The starting design was a nanobody set against a STAS domain-containing protein. Binding outcomes and structures here are all predictions from modeled complexes, not measurements.

Target: MVTKKISNDEAFTIERHGDVTVITATPALEKLSFRLEEQAADLILEPIRRQDAPLIVFDLSRVNYFGSMFLALLIRTWKLATASGGSMAISGVTARTRELLRVTSLDIVWPIYDTRSEAVAALELD

Starting nanobody, numbered sequentially along the chain: DVQLQESGGGLVQAGGSLRLSCAASGSLLGFFLTGWWRQAPGKEREFVARINNVGRTYLADSVKGRFTISIDSAENTLALQMNRLKPEDTAVYYCFAIDRGNYWGQGTQVTVSS

Structure prediction before any mutation:
Amino acid sequence: MVTKKISNDEAFTIERHGDVTVITATPALEKLSFRLEEQAADLILEPIRRQDAPLIVFDLSRVNYFGSMFLALLIRTWKLATASGGSMAISGVTARTRELLRVTSLDIVWPIYDTRSEAVAALELD
Amino acid sequence: DVQLQESGGGLVQAGGSLRLSCAASGSLLGFFLTGWWRQAPGKEREFVARINNVGRTYLADSVKGRFTISIDSAENTLALQMNRLKPEDTAVYYCFAIDRGNYWGQGTQVTVSS
Repeated sequence: MVTKKISNDEAFTIERHGDVTVITATPALEKLSFRLEEQAADLILEPIRRQDAPLIVFDLSRVNYFGSMFLALLIRTWKLATASGGSMAISGVTARTRELLRVTSLDIVWPIYDTRSEAVAALELD
Repeated sequence: DVQLQESGGGLVQAGGSLRLSCAASGSLLGFFLTGWWRQAPGKEREFVARINNVGRTYLADSVKGRFTISIDSAENTLALQMNRLKPEDTAVYYCFAIDRGNYWGQGTQVTVSS
């Protein structure tokens, strides 16, 4: 298992737990919003395109808010993963981010777990 | 609480076919992933196949080209079509489903004789 950590100025960190890829949004997310697509392509979307049937956990435990650009990234990641035969789950939502997902009806599209450990265990199927 | 019930297991000669079914107490379209695992005597569990909630499939290398996984929405069943069966496919086959938790069936025995 290999952990890749990015700097505080980057929006995401990525970890592998077996076949599951955990993507963690960082507190720097708001500072990087206009560059989010560039970061997503380099860190998230391009590697996912090359994986067969990727299993993704997007962990939101370190943020209390995210705007429409980040929500669009979540949707793009989910569509890319599912088109390749994989799946995506969300972990660690706050009350505010859970409400955002509820009002957009994305809480019925993505499984939501209290912790990343629970999400990883569910998706590992082992 | 989700309940899963497998059926269709049995004894078959090598080279033959079987079709396993898994019925769920809720709509299969409501699960994010559904699929099959198997366990042979004295061996660890082995992933066989899964299908996601948009209908895309992923199969273990050992069964690619021989097995097909599908959802029959009219019958609300998850199916595993197993062709060109080999003695090494002998195992108890379990269906699984994922929504907010992991659910497993009780298993169905498949025995492939030479």

The nanobody used all three CDR loops. In CDR1, Phe32 rested on the target's Trp110 and Pro111. CDR2 lay along a helix end and nearby loops, where Arg50, Asn52 and Arg56 hydrogen-bonded to target backbone. CDR3 and the framework's Trp37 gathered around the target's Leu125.

## Variant 1: D99L

With D99L in CDR3, computed binding went up sharply. Asp99 had made a backbone hydrogen bond to the target's Tyr113, whereas Leu99 only grazed Pro111. These contacts don't explain the gain, though removing a charge near a nonpolar patch may have helped. This variant became the parent, the design on which further mutations were made.

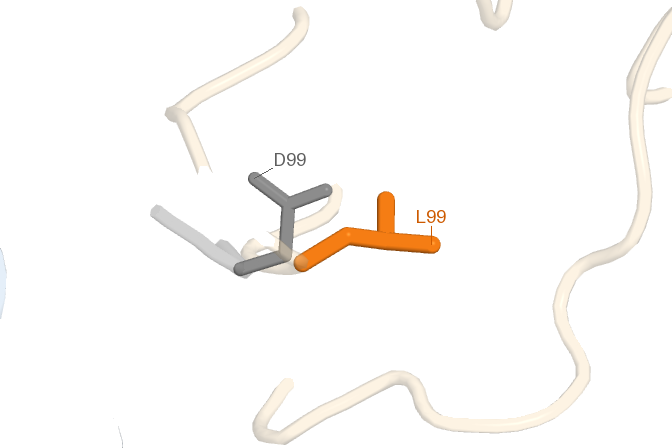
D99L, with no target residue near enough to draw; close-ups show old side chains in gray, new ones in orange and target residues in blue. These views use one predicted model apiece and draw its polar contacts as dashes; some don't hold up in repeat predictions, and the text doesn't count them.

## Variant 2: L33V and Y58D

Pairing L33V in CDR1 with Y58D in CDR2 was predicted to make binding much weaker, and the complex could not be modeled reliably. Leu33 had touched the target only lightly, but Tyr58 had covered its Asp52 and Ala53. An aspartate there might repel Asp52.

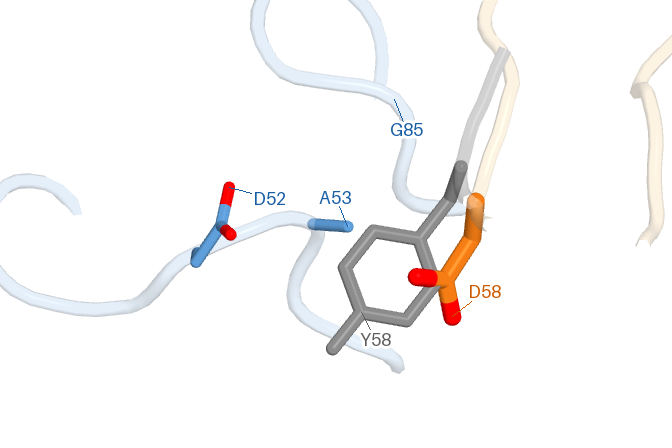
Y58D laid onto the parent's pose, beside target Asp52, Ala53 and Gly85.

## Variant 3: F32M

The F32M variant was predicted to bind worse. The phenylalanine had spanned target residues Ile108 through Pro111; methionine kept only Pro111 of these and picked up Ser87. In this parent, the flexible chain apparently did not make up for the ring's broad contact.

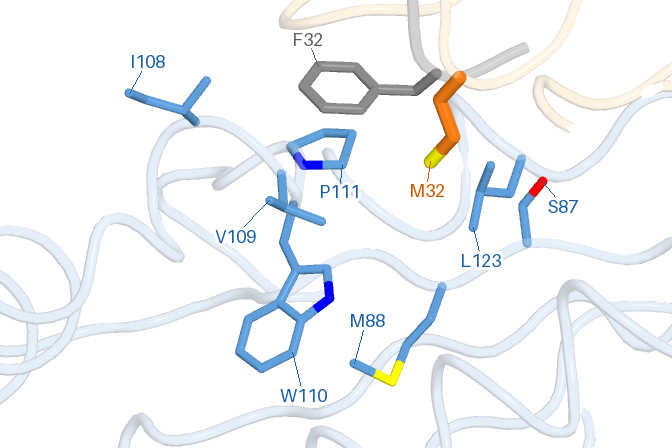
F32M near target Ser87 and Ile108 through Pro111.

## Variant 4: R56N and T57L

Two CDR2 mutations, R56N and T57L, were predicted to tighten binding. Arg56 had hydrogen-bonded to the target backbone at Ala83, while Asn56 reached both Thr82 and Ala83, plausibly because a short amide suits a helix end. Position 57 stayed peripheral. The binder's Arg50 and Asn53 also gained bonds to the backbone of Gly85 and Val109, respectively. Neither mutation can be credited alone, and both were carried forward.

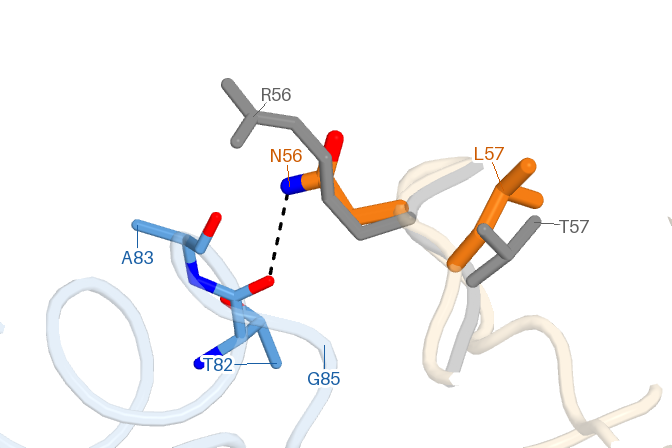
R56N and T57L with target Thr82, Ala83 and Gly85.

## Variant 5: R50L and I98L

Computed binding fell steeply with R50L in CDR2 and I98L in CDR3, leaving no trustworthy pose. Arg50 had bonded to the target backbone at Ala53 and Gly85, which a leucine side chain cannot do. Ile98 had leaned on the target's Leu125, so altering its shape may have contributed too.

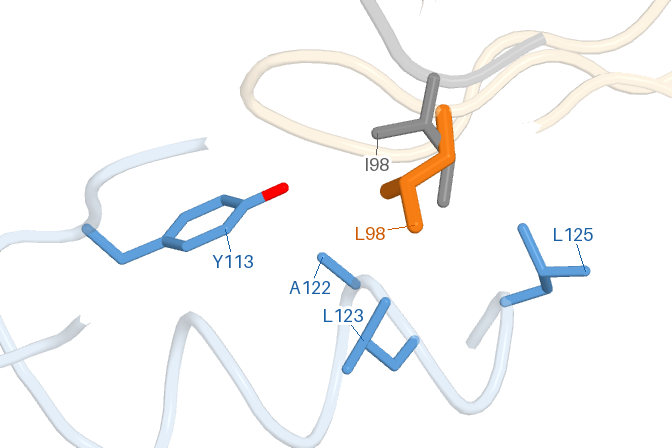
I98L superimposed on the parent's pose, near target Ala122, Leu123 and Leu125.

## Variant 6: F32Y and N56F

Together, F32Y and N56F were predicted to bind far more weakly. Tyr32 kept the ring's contacts and added a hydrogen bond to the backbone of target Asp107. Phe56 lay against Ala83 and Ser84 but gave up both of the asparagine's hydrogen bonds, making it the likelier cause.

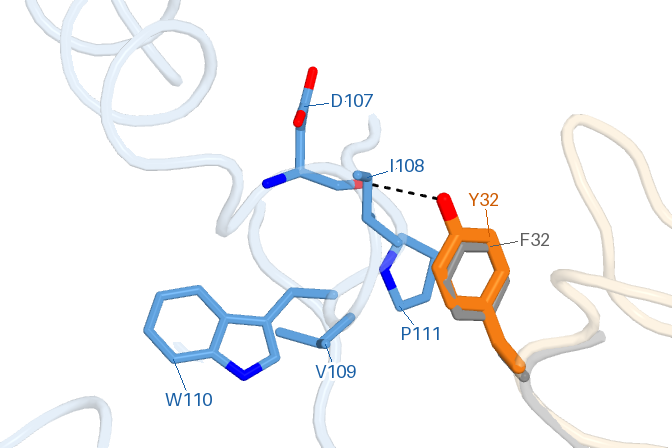
F32Y beside target Asp107 through Pro111.

## Variant 7: L33H, N56F, Y58H and I98L

Combining L33H, N56F, Y58H and I98L sent computed binding far down, with no dependable model of the complex. The mutations removed Asn56's amide and changed the residues meeting the target's Ser87, Asp52, Ala53 and Leu125. Their effects cannot be separated.

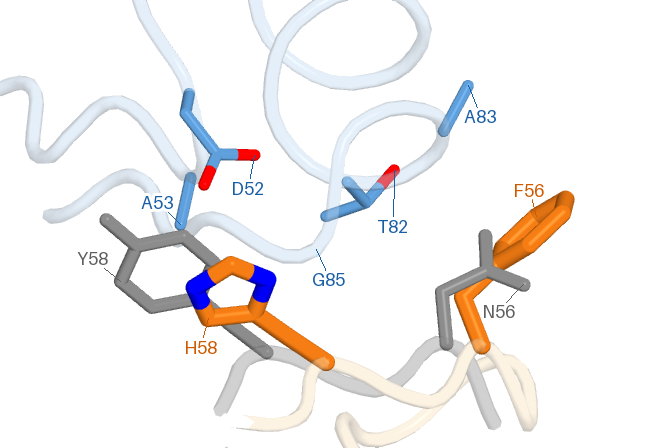
Y58H and N56F with target Asp52, Ala53, Thr82 and Ala83.

## Variant 8: L57V and Y58N

The variant carrying L57V and Y58N was predicted to bind much worse. Val57 remained as marginal as leucine had been. Asn58 still met the target's Ala53 but lost Asp52, and the binder's Arg50 lost its bond to Gly85. The large tyrosine ring may help seat this part of CDR2.

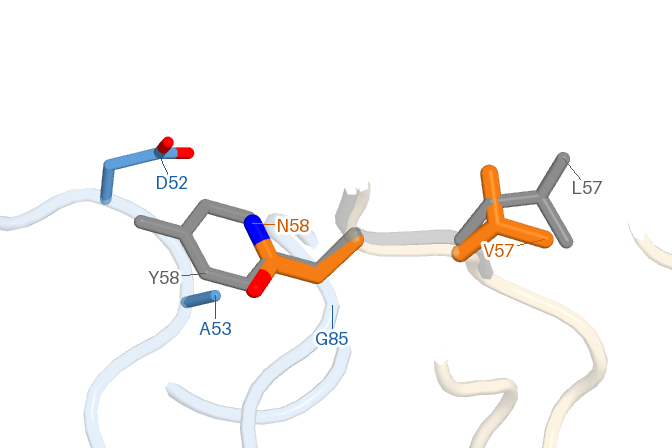
Y58N and L57V near target Asp52, Ala53 and Gly85.

## Variant 9: L57Y and Y58S

L57Y with Y58S brought a large drop in computed binding. Tyr57 merely brushed the target's Ser84 and Gly85, while little Ser58 only skimmed the surface that Tyr58 had covered. Arg50 again lost its bond to target Gly85. A ring at 57 did not seem to replace one at 58.

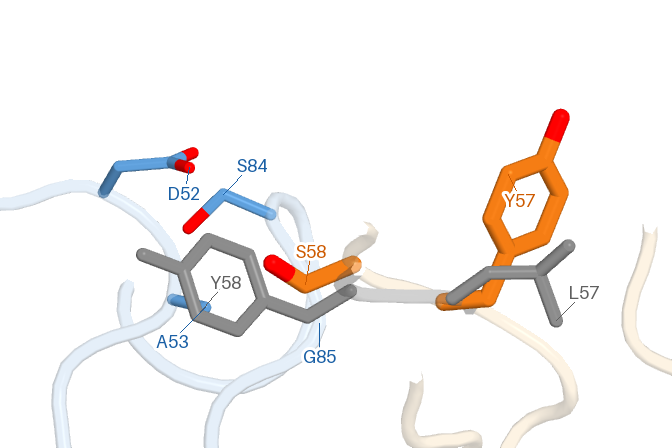
Y58S and L57Y with target Asp52, Ala53, Ser84 and Gly85.

## Variant 10: F32L and R50T

Introducing F32L and R50T was predicted to weaken binding greatly, and no convincing pose emerged. Leucine offers less surface than phenylalanine to the target's Ile108 through Pro111, and threonine is probably too short for Arg50's backbone partners. Either could be responsible.

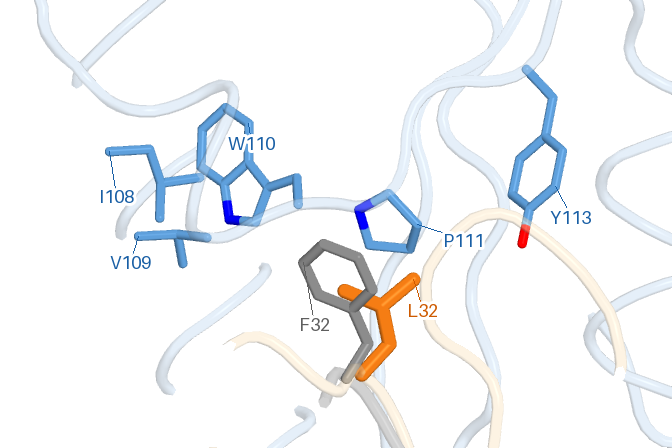
F32L placed on the parent's pose, beside target Ile108 through Pro111.

## Variant 11: N53R and Y58K

With N53R and Y58K in CDR2, computed binding went down. Arg53 kept the bond to the target's Val109 backbone and added one to Ile108. Lys58, however, retained Ala53 without Asp52, despite the opposite charges. The binder's Asn52 and Val54 also lost packing against Thr82 and Trp78, respectively. These losses seem to have outweighed the extra bond.

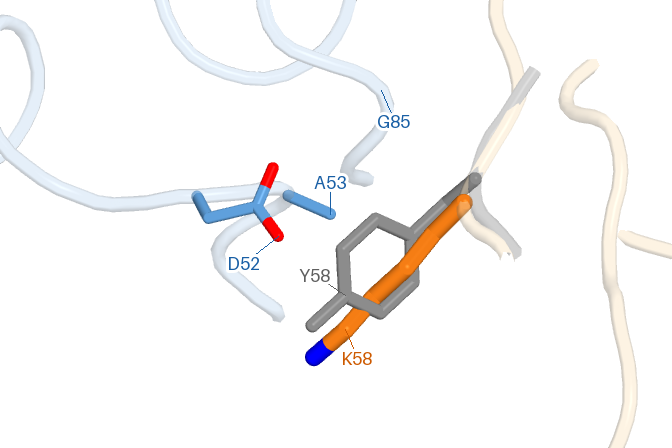
Y58K near target Asp52, Ala53 and Gly85.

## Variant 12: N52Q and V54T

The CDR2 pair N52Q and V54T was predicted to bind far worse, and its placement was uncertain. Asn52 had bonded to the target backbone at Thr82 and Gly86, and glutamine's extra carbon may misplace the amide. Threonine would also put a hydroxyl where Val54 had made nonpolar contact with Trp78 and Thr82.

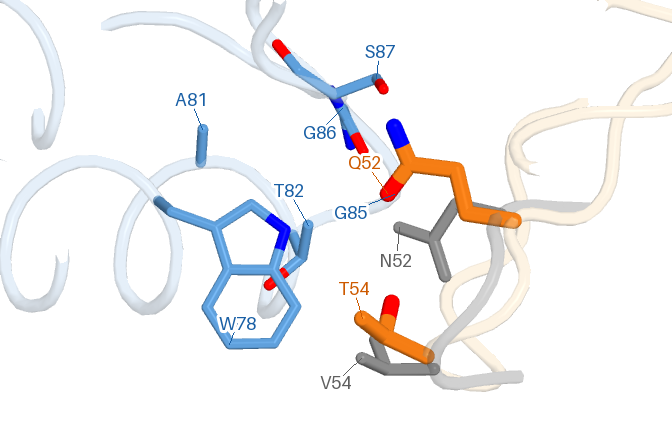
N52Q and V54T overlaid on the parent's pose, with target Trp78, Thr82, Gly85 and Gly86.

## Variant 13: I98V

On its own, I98V lowered computed binding substantially. Ile98 had pressed against the target's Leu125, whereas the shorter valine met Ala122 instead. The framework's Arg45 gained a bond to the backbone of target Asp126, but Asn52 lost packing against Thr82. In this parent, losing the Leu125 contact was the probable cost.

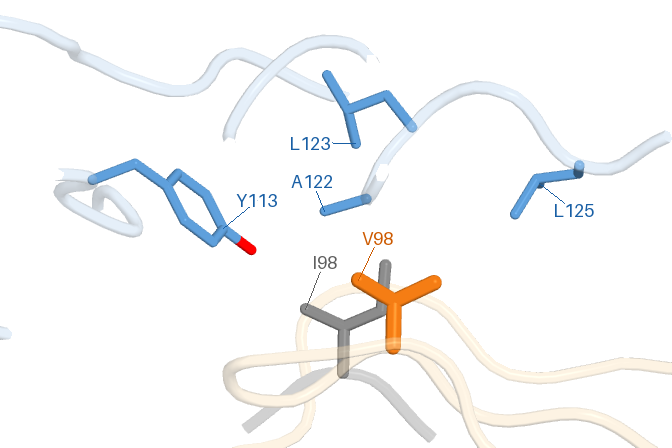
I98V among target Tyr113, Ala122, Leu123 and Leu125.

## Variant 14: N52K

The single mutation N52K was predicted to bind much more weakly, and the nanobody could not be placed with confidence. Asn52 had fitted against the target's Thr82 and Gly85 while bonding to the backbone of Thr82 and Gly86. A long, charged lysine presumably cannot reproduce that close fit.

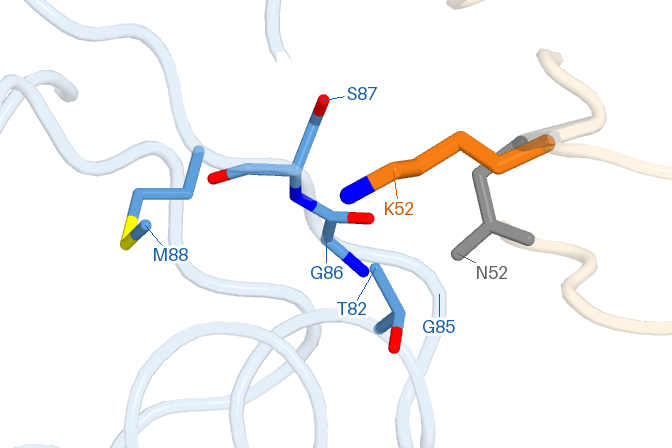
N52K set onto the parent's pose, near target Thr82, Gly85 and Gly86.

## Variant 15: F31S, F32M, F96V and I98V

F31S and F32M in CDR1, together with F96V and I98V in CDR3, were predicted to bind better. Position 31 made no steady contact before or after. Met32 traded the ring's Ile108 through Trp110 contacts for the target's Ser87, Ala89, Tyr113 and Leu123, kept Pro111, and formed a backbone hydrogen bond with Ser87. Val96 largely withdrew from Leu125, while Val98 reached both Ala122 and Leu125.

The binder's Leu99, Arg100 and Asn102 gained hydrogen bonds to Tyr113, Ile112 and Ala121, respectively, although Leu33, Arg50 and Asn52 each lost a contact. F32M and I98V had each lowered computed binding alone, so their value depended on context. Perhaps the smaller side chains together let the loops settle closer. All four were carried forward.

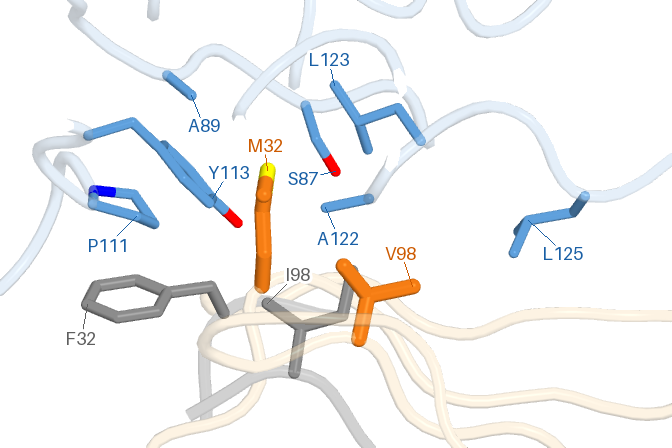
F32M and I98V with target Ser87, Ala89, Pro111, Tyr113, Ala122, Leu123 and Leu125.

## Variant 16: L33A, L57A, V98I and L99I

Computed binding dropped heavily with L33A, L57A, V98I and L99I, and no reliable pose remained. Leu33 and Leu57 had made only glancing contacts. Ile98 might crowd the target's Ala122 and Leu125, and the branching of Ile99 might disturb the backbone bond to Tyr113, but the cause is unresolved.

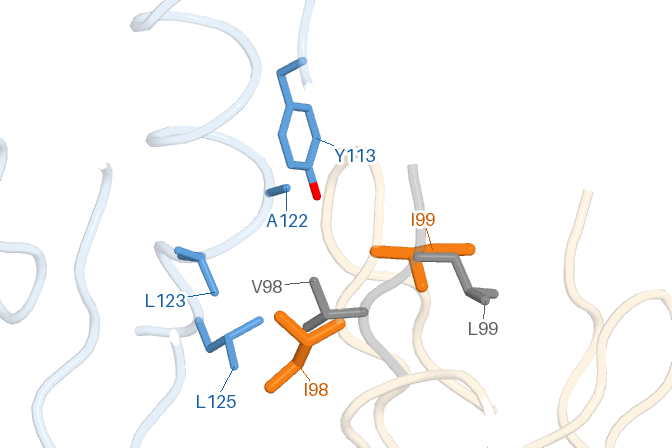
V98I and L99I mapped onto the parent's pose, near target Tyr113, Ala122, Leu123 and Leu125.

## What this target wants

Variant 15 was the best design overall, with a confidently modeled interface, and was predicted to bind far more tightly than the start. It carried F31S, F32M, R56N, T57L, F96V, I98V and D99L.

Final nanobody: DVQLQESGGGLVQAGGSLRLSCAASGSLLGSMLTGWWRQAPGKEREFVARINNVGNLYLADSVKGRFTISIDSAENTLALQMNRLKPEDTAVYYCVAVLRGNYWGQGTQVTVSS

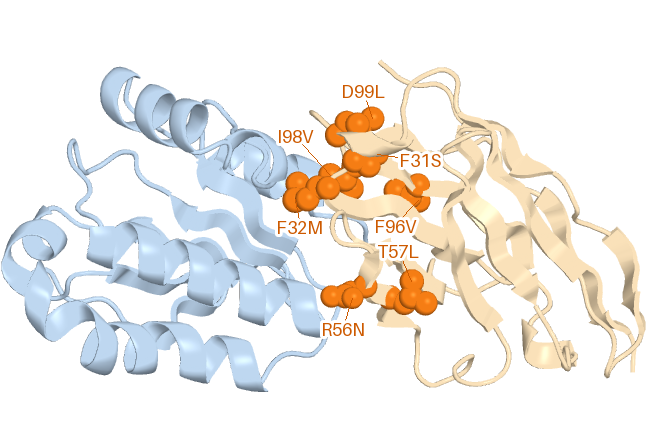
The final complex, with the target in pale blue, the binder in pale orange and side chains that differ from the start as orange spheres.

The predictions favor polar CDR2 side chains that reach exposed target backbone: Arg50 for Ala53, Asn52 for Thr82 and Gly86, Asn53 for Val109, and Asn56 for Thr82. Beside them, they favor nonpolar Val54 against Trp78 and the Tyr58 ring over Asp52 and Ala53.

Elsewhere, they favor nonpolar side chains that fit as a set. Met32 lies between the target's Ser87, Pro111 and Leu123, while Val98 and the framework's Trp37 and Trp104 surround Leu125. Leucine is preferred to aspartate at 99, and CDR3 hydrogen-bonds to the target at Ile112, Tyr113, Ala121 and Ala122.

The predictions argue against lengthening Asn52 and against introducing Met32 or Val98 alone. Replacing Arg50 or Tyr58, or putting phenylalanine at 56, also accompanied weaker computed binding every time, though always alongside other mutations.